# Tuning an antibody against a DUF6794 domain-containing protein

Target sequence: MKQKQWPATIDEAVGVVIATLSEEDKATISAMAESELIGLHMGLGAWIRNNLGLWSGNRSLLESTGAPNADDASMVIVEAVWERLREMVPKVH

Starting antibody Fv: VH: EVQLVESGGGLVQPGGSLRLSCAASGFTFSDAYMNWVRQAPGKGLEWVSWINYDGSEIYYADSVKGRFTISRDNAKNSLSLQMNSLRDEDTAVYYCARIPQSSPLHWEDVWGQGTTVTVSS VL: DIQMTQSPSSVSASVGDRVTITCRASQGISALLAWYQQKPGKAPKFLIYAASNLVSGVPSRFSGSGSGTDFTLTISSLQPEDFATYYCLQKGSNSMTFGGGTKVEIK

The predicted pose of the binder on its target:
Amino acid sequence: MKQKQWPATIDEAVGVVIATLSEEDKATISAMAESELIGLHMGLGAWIRNNLGLWSGNRSLLESTGAPNADDASMVIVEAVWERLREMVPKVH
Amino acid sequence: EVQLVESGGGLVQPGGSLRLSCAASGFTFSDAYMNWVRQAPGKGLEWVSWINYDGSEIYYADSVKGRFTISRDNAKNSLSLQMNSLRDEDTAVYYCARIPQSSPLHWEDVWGQGTTVTVSS
Amino acid sequence: DIQMTQSPSSVSASVGDRVTITCRASQGISALLAWYQQKPGKAPKFLIYAASNLVSGVPSRFSGSGSGTDFTLTISSLQPEDFATYYCLQKGSNSMTFGGGTKVEIK
Repeated sequence: MKQKQWPATIDEAVGVVIATLSEEDKATISAMAESELIGLHMGLGAWIRNNLGLWSGNRSLLESTGAPNADDASMVIVEAVWERLREMVPKVH
Repeated sequence: EVQLVESGGGLVQPGGSLRLSCAASGFTFSDAYMNWVRQAPGKGLEWVSWINYDGSEIYYADSVKGRFTISRDNAKNSLSLQMNSLRDEDTAVYYCARIPQSSPLHWEDVWGQGTTVTVSS
Repeated sequence: DIQMTQSPSSVSASVGDRVTITCRASQGISALLAWYQQKPGKAPKFLIYAASNLVSGVPSRFSGSGSGTDFTLTISSLQPEDFATYYCLQKGSNSMTFGGGTKVEIK
């Protein structure tokens, strides 16, 4: 993603990520337990860090996460994506 | 056709150095993350290092940290692994492997044929 | 780090046999597991991603299943070109770990 068009907020970043994910990727992520999300650090986390400018000057997004660095910020966004995808899955009781 | 070709392997004494290269063709190299993975004789696969599309983010396995340096030159479509302070246990076939950005969950879909490094006294 | 225990280490089989290979992770990795095939002197070949999704161009006799800690690769009817070593790869942590491999040999 080019520098000029980076999302500035978590909600915008979540929207960009979800628009990029295949239906298979969405299913994989939404089925994860919260404790398993760290496994996405070198996958989706790296995609977020590198495509949403977290290393490259997207200070607005970094600040909106409240995290001190790009590694932690990307994981805040990963968790937000995970939460959004779980809201989209019907609950069956 | 997507291809990765490793080179630079050879025989070296313990404590020596080698530089491996991986030449990429058939895809936009600057869109891919890259790995080095090695395989000791008669053993399984072991991850060595990972580098993102522009070289700004890098990871190493603990066994090589401080001794190996991964780098890339996107203008030349090449990946490199500088290996210093080589040990007997570094003897292996070294593969480069591509991870395309179109797969945000990051799966290694294309591998080179490997280059052999032998470290012996 | 997540340890991957792959079994069996080898299996002798005949053409047409059903072959089952397992990988077990030391902790939950959801479906963040891939399978690779490697023939002697050749690079690994990508077979299955996200535990159960067949890579385009891979024969349908290959299938994968599992989630969490227990994963299985199945070859429903072994063909001559399937004699190879198979590896699982986990990506459910900050590092990547291959299983020890399973060599499928002609009986």

The site on this DUF6794 domain-containing protein is mostly helical, mixing hydrophobic residues such as L21, L44 and W47 with polar ones such as R49, N50 and N51. All structures and binding outcomes here are computed, not measured.

Antibody residues are labelled heavy or light; the rest belong to the target. Numbering is sequential along each chain. Each design is compared with the parent sequence, meaning the best so far.

## Design 1

Would you expect heavy P104→A + light S30→M to destabilise the complex?

Result: Yes, it is likely much less stable, so the parent stays.

In the parent, heavy P104 in CDR-H3 rests against target L21, L44 and W47, while light S30 meets M32 and hydrogen-bonds through its backbone to E36. The variant cannot be placed reliably. Alanine may underfill the hydrophobic patch, though either replacement could be responsible.

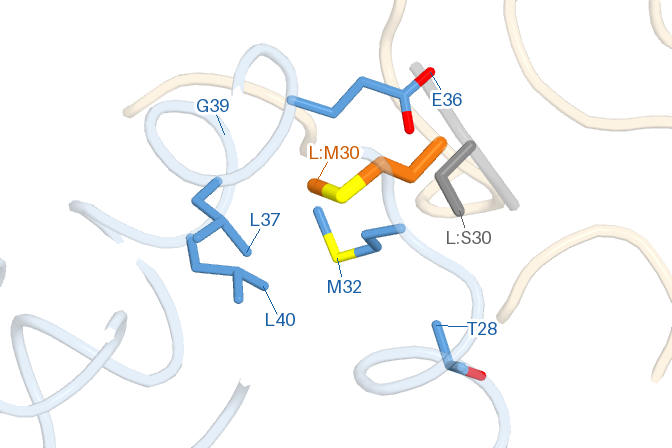
Light S30→M, overlaid on the parent's pose near target M32 and E36, with the old side chain gray, the new one orange and target residues blue. Throughout, dashed lines are the polar contacts of just the one model drawn; a bond that most other predictions lack is treated as absent in the text.

## Design 2

Is predicted binding better after heavy P104→W + light A50→K, or not?

Result: No, it's worse, and neither replacement is kept.

No dependable model emerges. Tryptophan may be too bulky for proline's spot, while lysine adds length and charge where light A50 only grazes target T28.

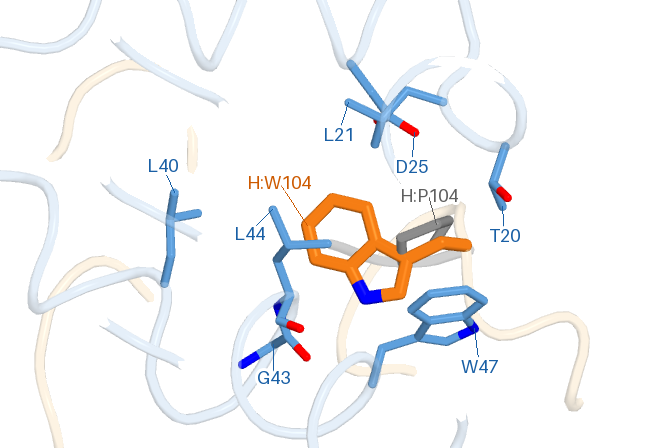
Heavy P104→W beside target L21, L44 and W47.

## Design 3

Good or bad for modelled binding: heavy H106→I + light N94→I?

Result: Bad. The parent stands.

Heavy H106 has no persistent target contact, and light N94 in CDR-L3 leans on target H41. The new contacts are uncertain, but histidine may prefer a polar neighbour to isoleucine.

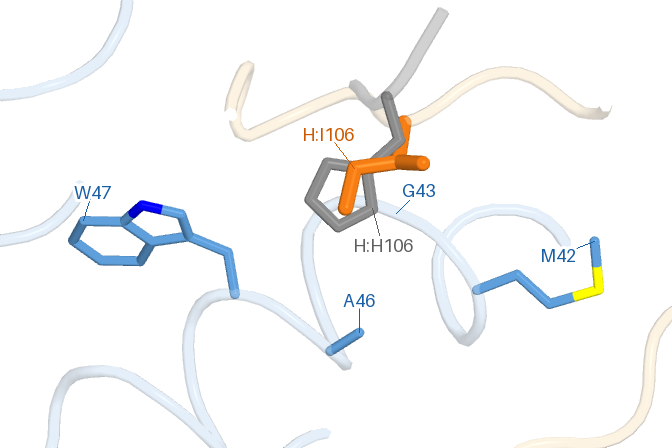
Heavy H106→I near target M42, G43 and A46.

## Design 4

How does heavy Y53→F + heavy E57→D alter the predicted interaction?

Result: It is essentially unaltered, so the parent stays.

Both sit in CDR-H2. Without the hydroxyl, heavy F53 loses a hydrogen bond to target N50's backbone but still touches that residue. The shorter heavy D57 gives up hydrogen bonds to N50 and W55 yet keeps the R49 salt bridge. New contacts, heavy Y33 with A46 and a heavy Y59 hydrogen bond to H41, may compensate.

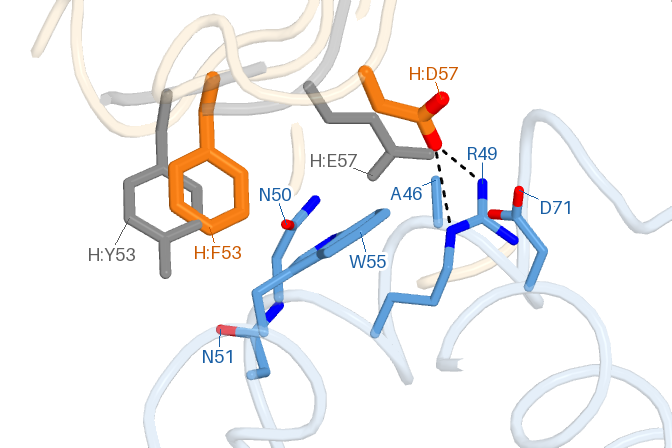
Heavy Y53→F + heavy E57→D with target R49, N50 and W55.

## Design 5

Does predicted binding rise after heavy P104→L + heavy H106→G?

Result: Yes, it rises sharply. This becomes the parent sequence.

Heavy L104 keeps proline's contacts with target L21, L44 and W47, reaches T20, and forms a backbone-to-backbone hydrogen bond with L44. Leucine offers a flexible hydrophobic side chain and the backbone NH that proline lacks. Alanine and tryptophan have that NH too, so fit probably matters.

Heavy G106 brushes target G43, and heavy Y33 gains a hydrogen bond to A46's backbone. Glycine may let the loop settle, so neither replacement earns sole credit.

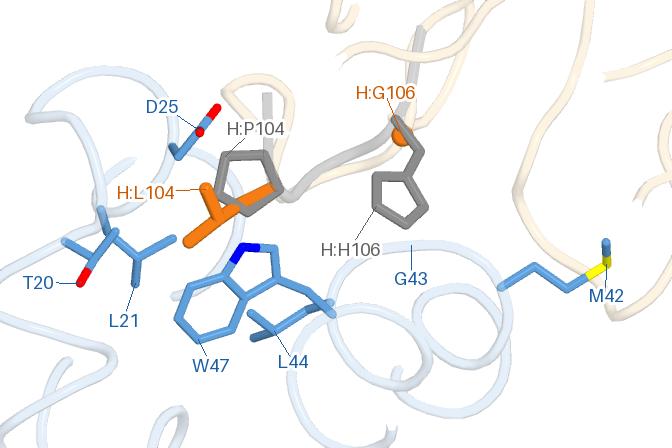
Heavy P104→L + heavy H106→G with target T20, L21, G43, L44 and W47.

## Design 6

Does heavy Q101→Y + light L32→V gain or lose predicted affinity?

Result: It loses a great deal, and both replacements are dropped.

The parent's heavy Q101 hydrogen-bonds to target N51, and light L32 covers G39 and L40. The variant's placement is unresolved. Tyrosine may not reproduce the amide's bond, and valine may fall short of leucine's reach.

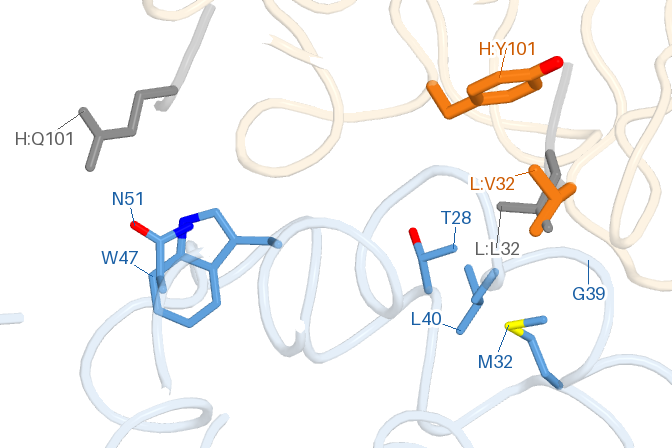
Heavy Q101→Y + light L32→V with target G39, L40, W47 and N51.

## Design 7

Would you expect heavy L105→N + light S93→N to destabilise the complex?

Result: Yes, the prediction is strong destabilisation. The parent is retained.

Heavy L105 lies against target D25, T28 and I29, whereas light S93 only skims G39 and M42. Losing leucine's hydrophobic packing seems the likelier cause, though there is no trustworthy structure to check.

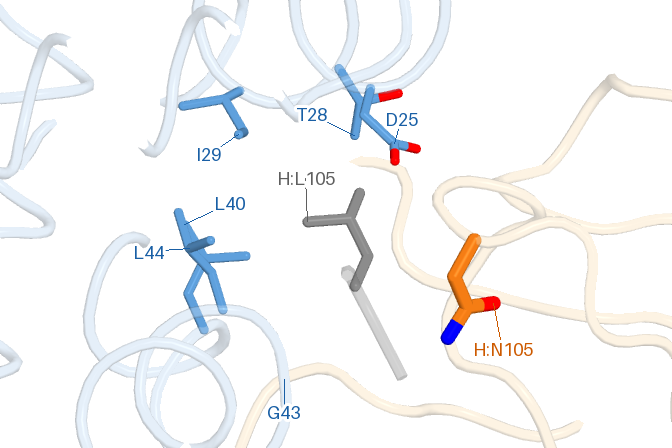
Heavy L105→N, overlaid on the parent's pose near target D25, T28 and I29.

## Design 8

Is computed binding better after heavy Y53→L + heavy Q101→N, or not?

Result: Better, yes, by a wide margin. Both replacements carry forward.

Heavy N101, one methylene shorter than glutamine, keeps the hydrogen bond to target N51 and adds one from its backbone to W47. The shorter amide may draw CDR-H3 closer. Heavy L53 still rests on N50 without tyrosine's hydrogen bond, which again looks dispensable.

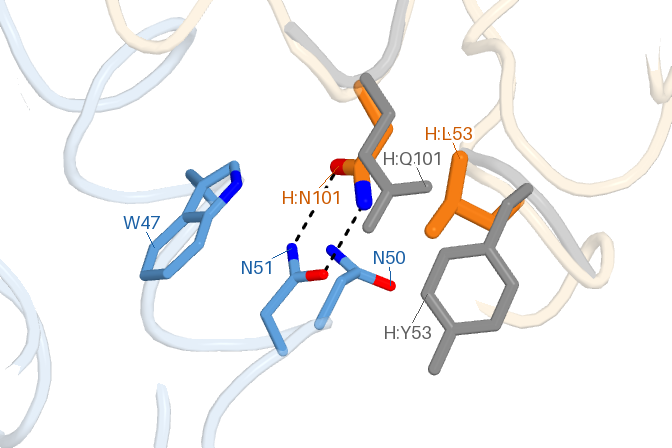
Heavy Y53→L + heavy Q101→N with target W47, N50 and N51.

## Design 9

Good or bad for predicted binding: heavy N101→Q + light N94→R?

Result: Bad, so the parent stays.

Light R94 trades a hydrogen bond to target H41 for contact with I38 and a salt bridge to D71. Meanwhile, heavy Q101 lacks the backbone bond to W47, and packing is lost between heavy N52 and N50 and between heavy L104 and L44. These losses apparently outweigh the new charge pair.

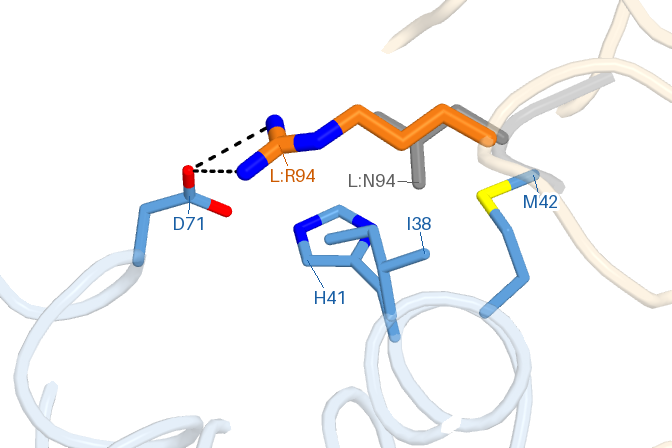
Light N94→R among target I38, H41 and D71.

## Design 10

How does light S30→G + light K91→Y alter the modelled interaction?

Result: It is greatly diminished, and the pair is set aside.

Light G30 now only grazes target M32 and E36, without the backbone hydrogen bond. Light Y91, like lysine, hardly reaches G39. Farther off, heavy N101 loses its bond to W47, while heavy Y33 gains one to W47's backbone. This suggests a shifted interface, which either replacement might cause.

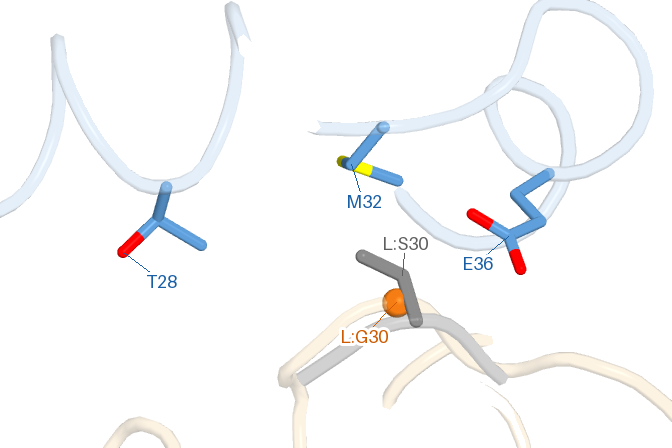
Light S30→G beside target T28, M32 and E36.

## Design 11

Does expected binding rise after heavy E57→N + light N94→R?

Result: No, it falls. The parent stands.

Neutral heavy N57 avoids the like charge of target D71, but reduces the R49 salt bridge to a hydrogen bond and loses the bond to W55. Light R94 adds contact with I38, and heavy Y59 a hydrogen bond to H41. The missing acid may matter, although light R94 also features in Design 9's decline.

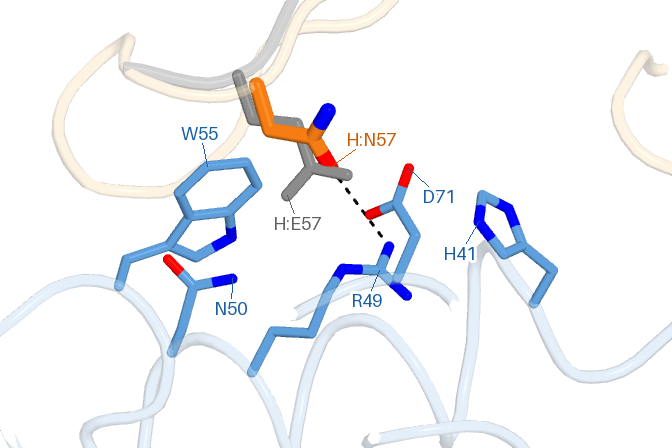
Heavy E57→N near target R49, W55 and D71.

## Design 12

Does heavy E57→W + heavy L105→S gain or lose computed affinity?

Result: It loses heavily, and neither replacement is kept.

The complex cannot be modelled with confidence. Tryptophan cannot form the salt bridge to target R49, and small, polar serine is probably a poor substitute for leucine against T28 and I29.

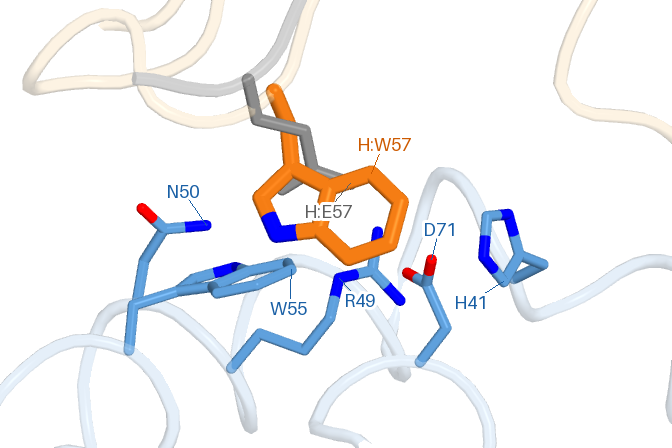
Heavy E57→W, overlaid on the parent's pose near target R49 and W55.

## Design 13

Would you expect heavy Y33→G + light L32→Y to destabilise the complex?

Result: Yes, it is likely far less stable. The parent stays.

Heavy Y33 in CDR-H1 hydrogen-bonds to target A46's backbone and touches N50, and glycine removes that entire side chain. Light Y32 may crowd G39 and L40. With no reliable placement, both explanations are tentative.

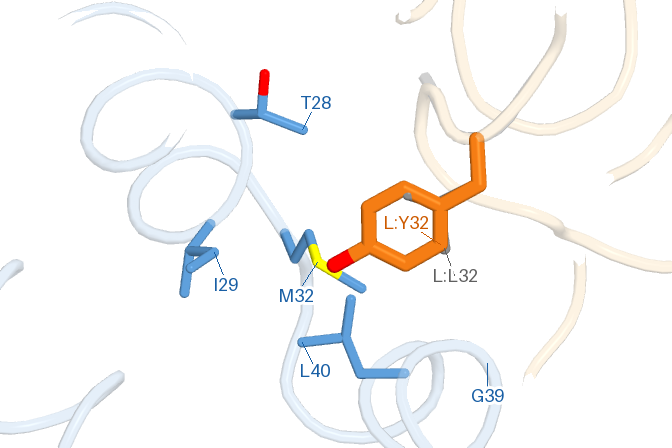
Light L32→Y, overlaid on the parent's pose near target M32, G39 and L40.

## Design 14

Is predicted binding better after light L32→W + light K91→Y, or not?

Result: No, it's much worse, so both are dropped.

Both positions face target G39 in the parent. Glycine lets a partner approach a helix closely, perhaps leaving little room for large rings, but the variant's own contacts are unresolved.

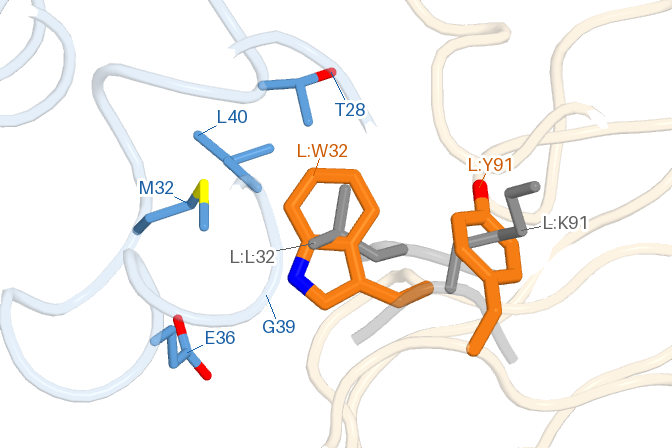
Light L32→W + light K91→Y around target G39 and L40.

## Design 15

Good or bad for computed binding: heavy E108→I + light S30→G?

Result: Good. This becomes the parent sequence.

Heavy position 108 makes no lasting target contact with either side chain. Light G30 loses serine's packing against target M32 but keeps the backbone bond to E36. These contacts do not explain the gain. Still, glycine is tolerated here, which casts suspicion on light K91→Y in Design 10.

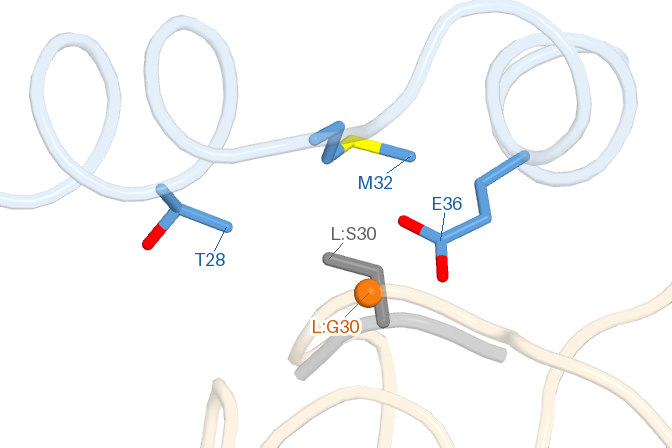
Light S30→G with target T28, M32 and E36.

## Design 16

How does heavy G106→N + light N53→T alter the predicted interaction?

Result: It is sharply diminished, and the parent is retained.

Light T53 touches target E24 just as asparagine does, and heavy N106 only brushes M42 and G43. The contacts reveal little; CDR-H3 may depend on glycine's small size or backbone freedom.

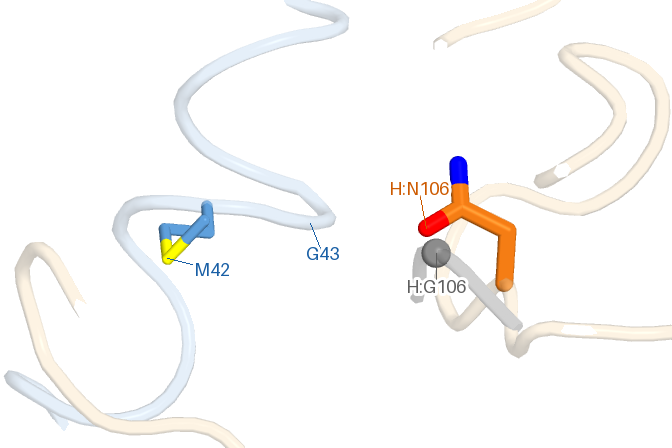
Heavy G106→N beside target M42 and G43.

## Design 17

Does modelled binding rise after heavy Y33→F + heavy L53→I?

Result: No, it stays about flat, so the parent is unchanged.

Heavy F33 loses the hydrogen bond to target A46, but its ring lies against A46 and N50. Heavy I53 meets N50 as leucine does. Packing seems to matter more here than the hydroxyl.

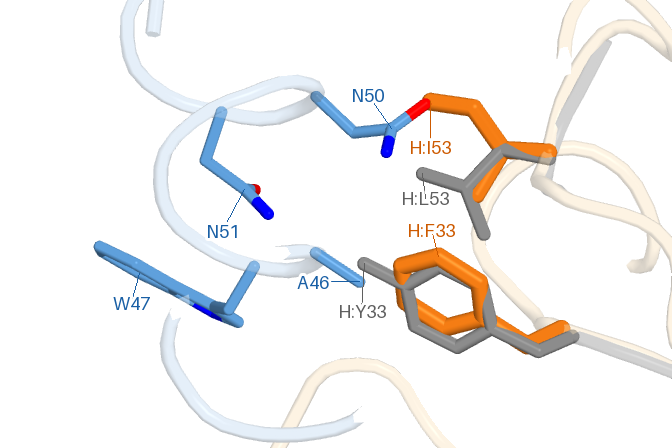
Heavy Y33→F + heavy L53→I with target A46 and N50.

## Design 18

Does heavy Y59→P + heavy G106→I gain or lose predicted affinity?

Result: It loses affinity, and neither replacement is kept.

Heavy Y59 covers target H41 and M42, whereas proline scarcely reaches M42. Heavy I106 now presses on G43, light M96 meets M42, and heavy Y33's packing moves from A46 to N50. The new contacts apparently cannot make up for losing the ring, glycine's flexibility, or both.

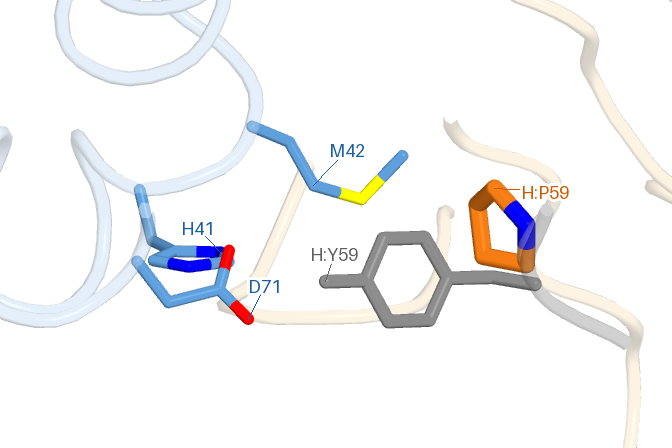
Heavy Y59→P near target H41 and M42.

## What this target wants from a binder

Design 15 is the best overall, with far better predicted binding than the start. It carries heavy Y53→L + heavy Q101→N + heavy P104→L + heavy H106→G + heavy E108→I + light S30→G.

Its sequence: VH: EVQLVESGGGLVQPGGSLRLSCAASGFTFSDAYMNWVRQAPGKGLEWVSWINLDGSEIYYADSVKGRFTISRDNAKNSLSLQMNSLRDEDTAVYYCARIPNSSLLGWIDVWGQGTTVTVSS VL: DIQMTQSPSSVSASVGDRVTITCRASQGIGALLAWYQQKPGKAPKFLIYAASNLVSGVPSRFSGSGSGTDFTLTISSLQPEDFATYYCLQKGSNSMTFGGGTKVEIK

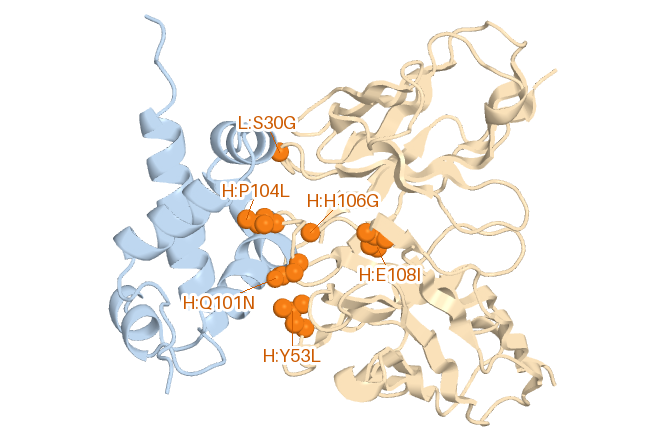
The whole final complex, with the target pale blue, the antibody pale orange and side chains that differ from the start as orange spheres.

Because replacements come in pairs, preferences at single positions are inferences. In CDR-H3, the predictions favor leucines at heavy 104 and 105, the first against target T20, L21, L44 and W47, the second against D25, T28 and I29. Around them, they favor a short amide at heavy 101 for N51 and glycine at heavy 106.

Elsewhere, they favor an acid at heavy 57 facing target R49, and aromatic rings at heavy 33 and 59 along H41, M42 and A46, where the unvaried heavy W50 also sits. Heavy 53 accepts several hydrophobic side chains against N50, beside heavy N52's hydrogen bond. Light 32 suits leucine over G39 and L40, while light 30 can bond to E36 through its backbone alone.

The predictions disfavor very small or very large residues at heavy 104, polar ones at heavy 105, added bulk at heavy 106, rings at light 32 or 91, and isoleucine or arginine at light 94. Overall, they favor well-fitted hydrophobic packing and backbone hydrogen bonds over simply adding size or charge.